# Mutating a nanobody against a Pseudomonas cation transporter

The starting design is a nanobody that sits across strands and loops of its target, a Pseudomonas cation transporter or possibly one domain of it. All structures and outcomes here come from computation, not from experiment.

Target sequence: MRLHELPLAVQAGQVKSLELISLEGGTYILTAVTAGNPLSVKDDNGVVLRLRSVEHARDLLQGVPELPFQLVHAEAHDQMCGMPPAASEPLRVPIAMRSAW

Starting nanobody: QVQLVQSGGGLVQAGGSLRLSCAASVRNLSIILMGWYRQAPGKQRELVADIFSDGSTYYADSGKGRFTISRDNAKNTVYLQMNRLKPEDTAVYYCHALLYGGRTLDAWGQGTQVTVSS

Computed backbone of the complex, before any changes:
Amino acid sequence: MRLHELPLAVQAGQVKSLELISLEGGTYILTAVTAGNPLSVKDDNGVVLRLRSVEHARDLLQGVPELPFQLVHAEAHDQMCGMPPAASEPLRVPIAMRSAW
Amino acid sequence: QVQLVQSGGGLVQAGGSLRLSCAASVRNLSIILMGWYRQAPGKQRELVADIFSDGSTYYADSGKGRFTISRDNAKNTVYLQMNRLKPEDTAVYYCHALLYGGRTLDAWGQGTQVTVSS
Repeated sequence: MRLHELPLAVQAGQVKSLELISLEGGTYILTAVTAGNPLSVKDDNGVVLRLRSVEHARDLLQGVPELPFQLVHAEAHDQMCGMPPAASEPLRVPIAMRSAW
Repeated sequence: QVQLVQSGGGLVQAGGSLRLSCAASVRNLSIILMGWYRQAPGKQRELVADIFSDGSTYYADSGKGRFTISRDNAKNTVYLQMNRLKPEDTAVYYCHALLYGGRTLDAWGQGTQVTVSS
């Protein structure tokens, strides 16, 4: 889903929430949670957005109606040494879509 | 309900090539993206490349122009073709997947050693 399509999709009730997924190495990707599989948010050229920070995401989302927004930490889990190789649920934190400032 | 099984890797001379494979066995889960990270001794794990289920790719600068990530959706398998390898590419390479099954999940492969001799 392209970023410019996101406001209308939210207004139409097609998007339940947004997830900002923190990946290893300090990069973030943004997904739109729908009734189906989540959709990655892309630029106008169809390239998946790679964001530098939570504030970068908030800047891009200023034109999007407010809805539930979560930061998801899908980073390397070296601290979990000895864990079986299985899918794990990353830490999730609700965050505001707007900067406090 | 997910296993990431890596294959490939090993010892190669500088200038050589290797191809890494990572097959995802998933049950009741959708794959959002798969990719490769590497960790050299004494260094932090770093992204090498990843690919979304729609085919969108990303390459870190360290391997850009030399590495190619590709996917076979029918087999839920991603490949990392590494060309013109350098000694600084020596690391353990880990497959990573981001998945969805009502919630976002992640999984890691077992790691494979890549050693590039001068």

Numbering is sequential along each chain, not by an antibody scheme. Residues are the nanobody's unless marked as the target's.

CDR1 meets target N37 and P38. In CDR2, D50 and D54 form salt bridges with target R50 and K42, respectively, beside the aromatic F52 and Y58. CDR3 touches target E19, I21, P38 and A74 and runs along the loop around target S88. Framework residues cover target E24 and A76.

## L105→G

Q: What does removing this CDR3 side chain do?

A: L105→G is predicted to weaken binding. Leucine rests against target S88 and E89, whereas glycine only grazes target A74 and E75. The nanobody shifts and loses CDR1 contacts, suggesting that a side chain here helps seat it.

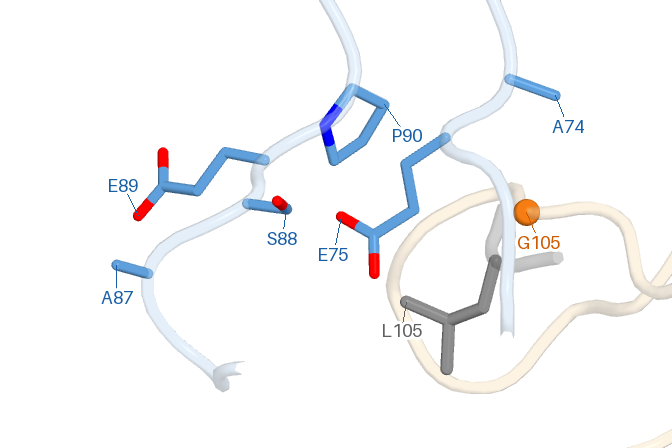
L105→G near target S88 and E89, with the old side chain gray, the new residue orange and target residues blue. Only one of the repeated predictions is pictured each time, with dashes for its possible hydrogen bonds; the text counts only contacts that most of the models share.

## L99→P

Q: How does a proline fare in CDR3?

A: L99→P scores below the starting design. Neither residue keeps a steady target contact, but the nanobody moves. Despite new contacts elsewhere, S30 and T104 lose hydrogen bonds to target N37 and E19. Proline's constrained backbone may reshape the loop.

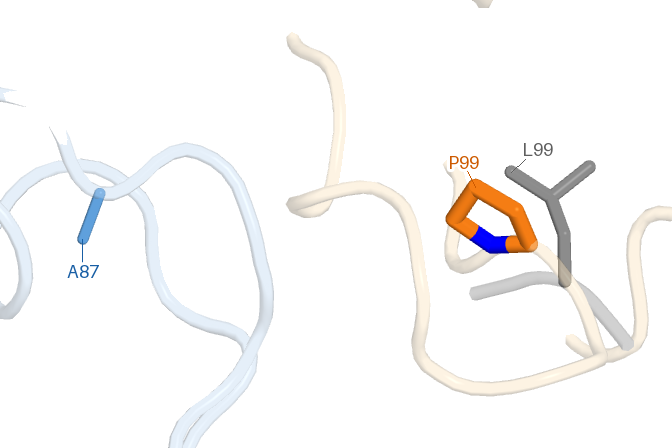
L99→P, shown with target A87.

## L105→V

Q: What about valine at this CDR3 position?

A: Predicted binding is stronger, and L105→V is carried forward. Packing moves from target S88 and E89 to target P90, although D106 loses a hydrogen bond to target S88. The compact, branched side chain may suit proline's nonpolar ring.

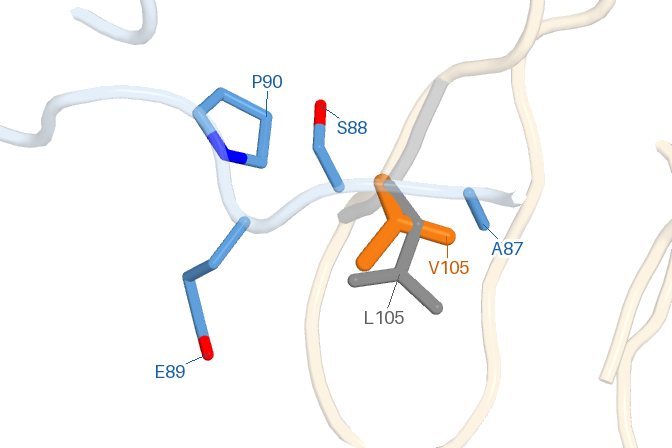
L105→V beside target S88, E89 and P90.

## Y58→I

Q: What happens when isoleucine replaces this CDR2 ring?

A: The variant scores far below the best design so far. Tyrosine lies against target R50, and with isoleucine the nanobody cannot be placed reliably. A flat ring probably suits arginine better than a branched chain does.

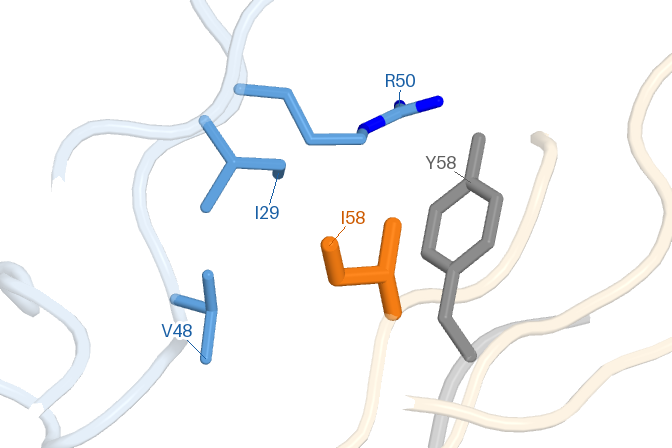
Y58→I near target I29, V48 and R50.

## D50→G

Q: How does glycine compare with aspartate here in CDR2?

A: Predicted binding is far weaker. The mutation removes the salt bridge to target R50, and no dependable model of the complex emerges. That charge pair is likely an anchor.

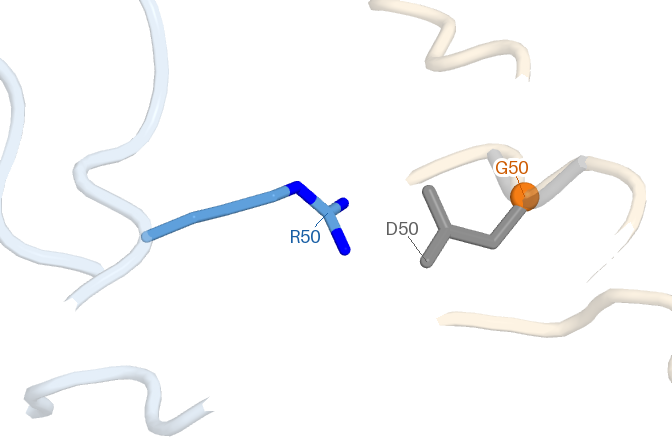
D50→G laid onto the earlier design's pose, beside target R50.

## F52→L and R103→L

Q: What comes of placing leucines in CDR2 and CDR3 together?

A: The pair is predicted to weaken binding greatly. F52 covers target I29, S40 and V48, while R103 forms a salt bridge with target E89. The variant's placement is uncertain, and losing the ring, the charge or both could be responsible.

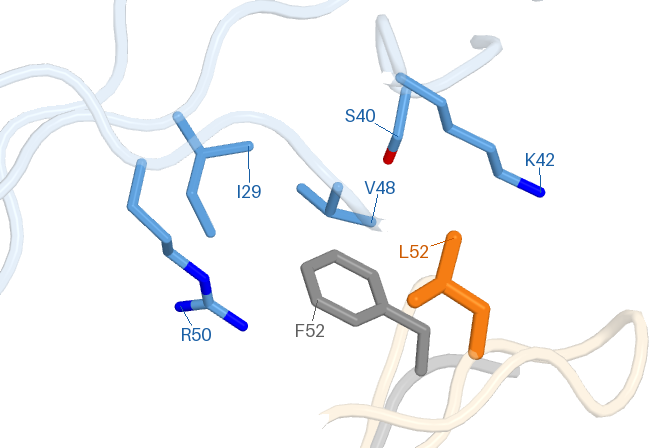
F52→L among target I29, S40 and V48.

## S56→L

Q: What does a larger, nonpolar residue do at this CDR2 site?

A: S56→L scores far below the best design so far. Serine only brushes target K42 and G46, and the variant has no reliable placement. Leucine may crowd the site, but the contacts do not explain the drop.

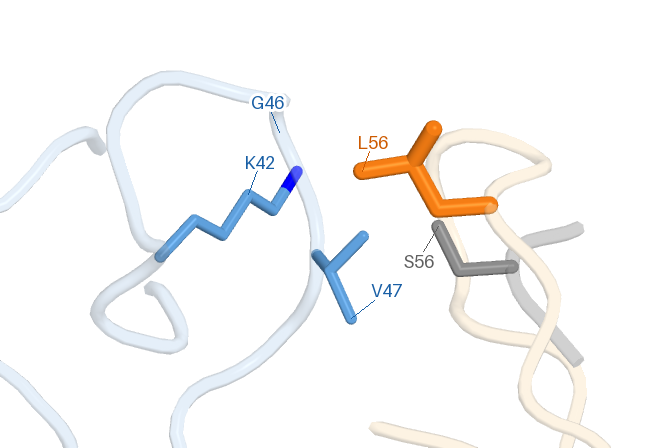
S56→L near target K42, G46 and V47.

## R103→K

Q: How does exchanging one positive residue for another in CDR3 turn out?

A: R103→K is predicted to weaken binding. Lysine keeps the salt bridge to target E89 but leaves target R92, giving up packing along with a like-charge approach. W108 also loses touch with target E24. The lost packing may outweigh any relief from repulsion.

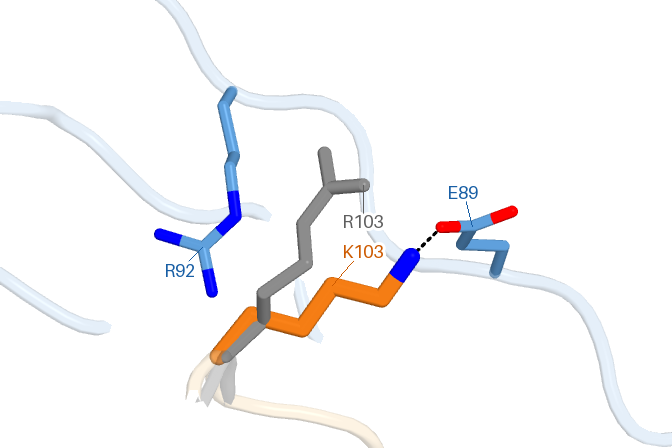
R103→K with target E89 and R92.

## L33→D and Y100→T

Q: What follows from aspartate in CDR1 and threonine in CDR3?

A: Predicted binding is much weaker. L33 lightly touches target L23 and I29, and Y100 leans on target P38. The variant yields no trustworthy arrangement. A charge beside nonpolar residues could be costly, as could losing the ring, but the effects cannot be separated.

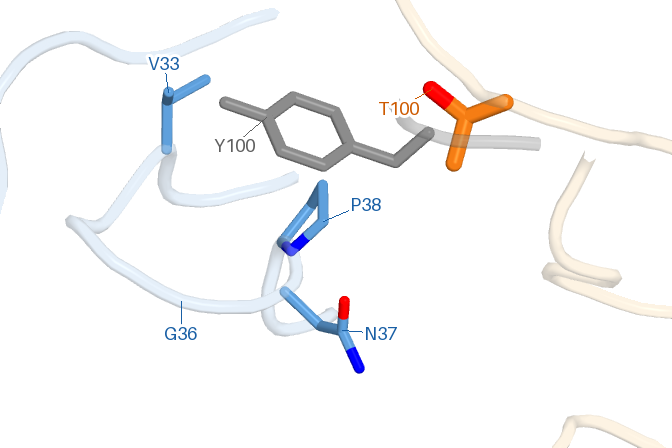
Y100→T near target V33, N37 and P38.

## F52→Y

Q: What does adding a hydroxyl to this CDR2 ring do?

A: F52→Y scores below the best design so far. Tyrosine keeps target V48 and gains a hydrogen bond to target R50, but gives up target I29 and S40. The new bond apparently does not repay the lost packing.

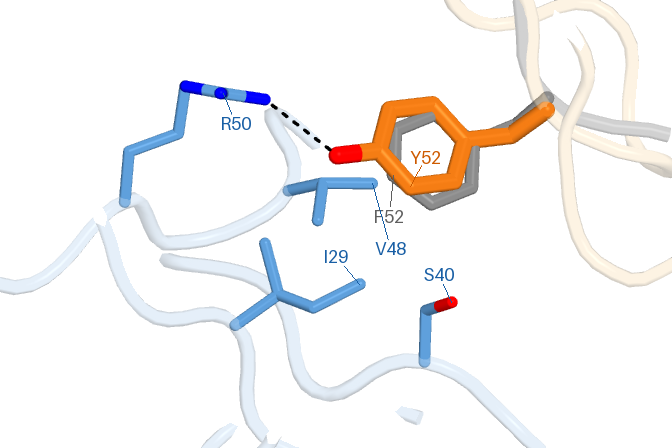
F52→Y among target I29, S40, V48 and R50.

## L33→Y

Q: How does tyrosine fare at this CDR1 position?

A: L33→Y is predicted to strengthen binding and joins L105→V in the best design so far. The longer side chain settles against target L23, which leucine scarcely reaches, perhaps filling a gap. V2 gains a backbone hydrogen bond with target A87, and H96 now touches target A74 and hydrogen-bonds to its backbone.

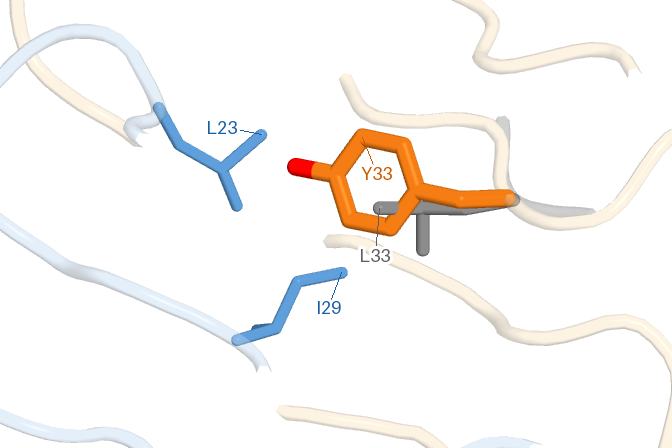
L33→Y beside target L23 and I29.

## Y100→H

Q: What if this CDR3 ring becomes histidine?

A: Predicted binding is weaker. Histidine still meets target P38, but V2 loses its backbone hydrogen bond with target A87. The smaller, more polar ring may cover proline less well.

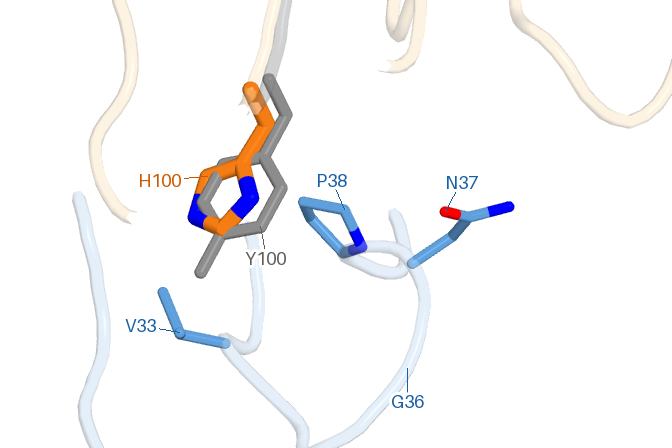
Y100→H near target N37 and P38.

## S56→P and Y58→F

Q: What do proline and phenylalanine do together in CDR2?

A: The variant scores above the best design so far, and both mutations are kept. P56 presses against target K42 and V48, which serine only skims, and F58 preserves the ring contact with target R50. D54 gains a hydrogen bond to target S40. Proline may steady the loop, but neither mutation can be credited alone.

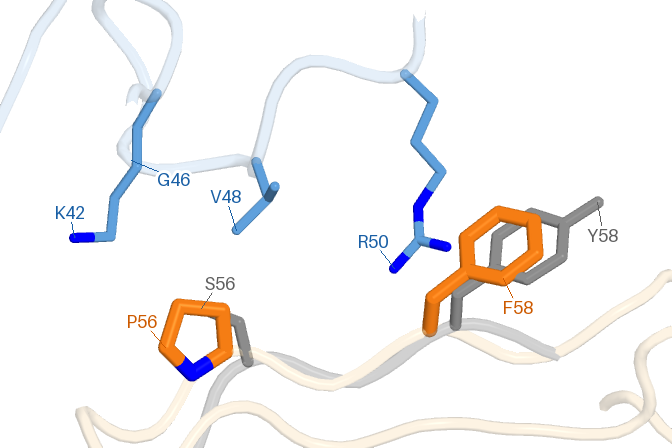
S56→P and Y58→F with target K42, V48 and R50.

## D106→E

Q: What does lengthening this acidic CDR3 side chain do?

A: D106→E is predicted to weaken binding. Glutamate retains contact with target A74 and the backbone hydrogen bond with target S88. It also reaches target P90, while V105 loses that contact, so it may displace a better-suited neighbor.

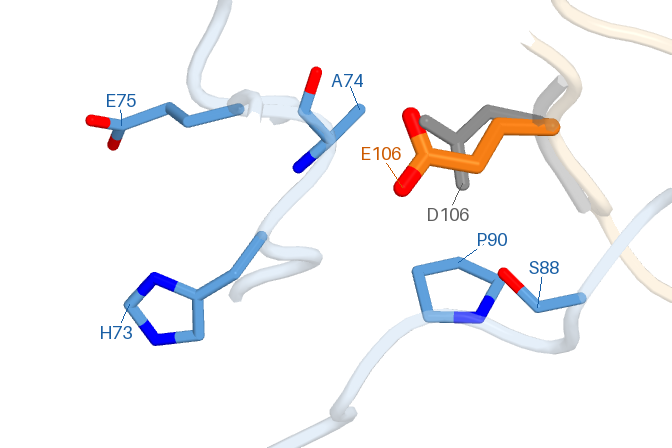
D106→E near target A74, S88 and P90.

## D106→L

Q: How does leucine fare at the same position?

A: It scores far below the best design so far. Its contacts with target A74 and S88 persist, but H96 lets go of target A74 and D54 loses its hydrogen bond to target S40. Aspartate may help organize the interface beyond its own contacts.

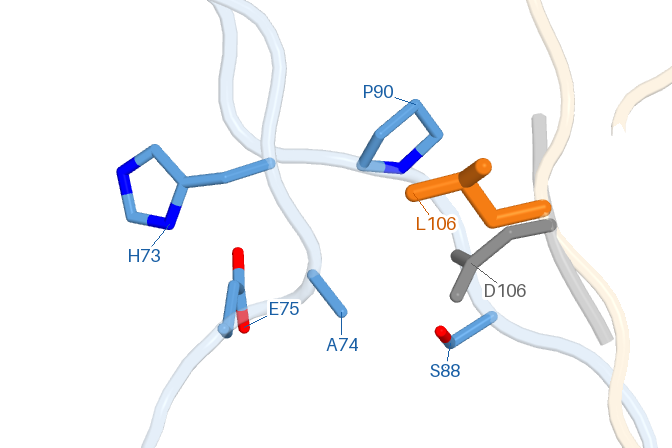
D106→L near target A74, E75 and S88.

## F52→L and D106→Q

Q: What results from leucine in CDR2 with glutamine in CDR3?

A: Predicted binding is far weaker. L52 holds target V48 but loses target I29 and S40. Q106 keeps aspartate's contacts, while V105 parts from target P90. Both losses echo earlier variants, and either mutation may contribute.

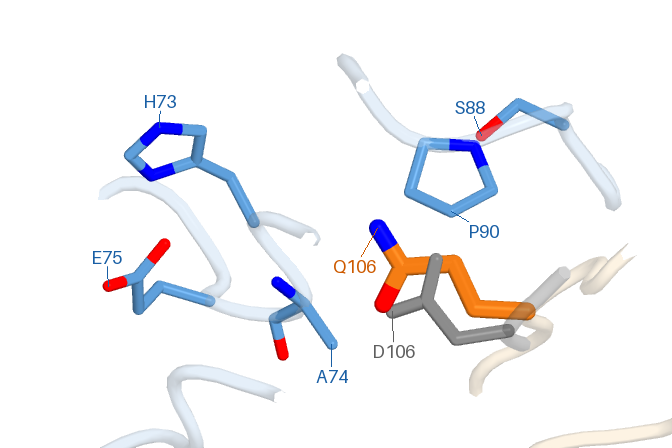
D106→Q near target A74, S88 and P90.

## The final design

The best design overall carries L33→Y, S56→P, Y58→F and L105→V. It scores far above the start, and its interface is predicted with moderate confidence.

Final nanobody: QVQLVQSGGGLVQAGGSLRLSCAASVRNLSIIYMGWYRQAPGKQRELVADIFSDGPTFYADSGKGRFTISRDNAKNTVYLQMNRLKPEDTAVYYCHALLYGGRTVDAWGQGTQVTVSS

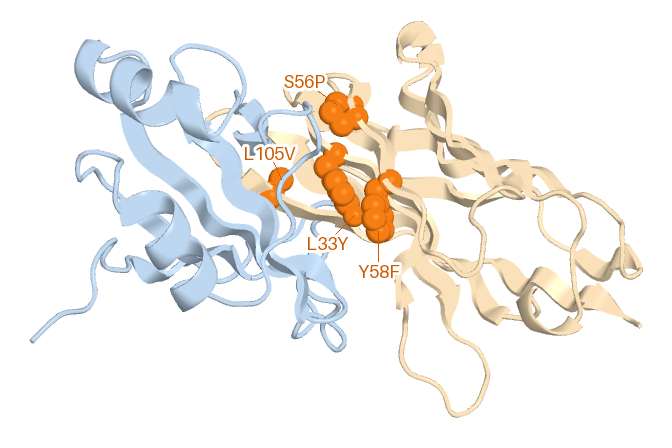
The final complex, with the target pale blue, the nanobody pale orange and side chains that differ from the start as orange spheres.

## What this target wants from a binder

In CDR2, the predictions favor aspartate at 50 and an aromatic ring at 58, both facing target R50, and phenylalanine at 52 over target I29, S40 and V48. Proline at 56 is favored in combination with F58. D54 pairs with target K42, though no variant tests it.

In CDR1 and CDR3, they favor tyrosine at 33 against target L23, tyrosine at 100 against target P38, valine at 105 against target P90, and the short aspartate at 106 beside target A74. Arginine scores above lysine at 103, although the final model lacks its salt bridge and leaves it near the like-charged target R92.

The predictions argue against glycine at 50 or 105, tyrosine at 52, leucine at 56, isoleucine at 58, proline at 99, histidine at 100, and longer or nonpolar side chains at 106. A new contact is no guarantee of stronger predicted binding when it comes at the cost of existing packing.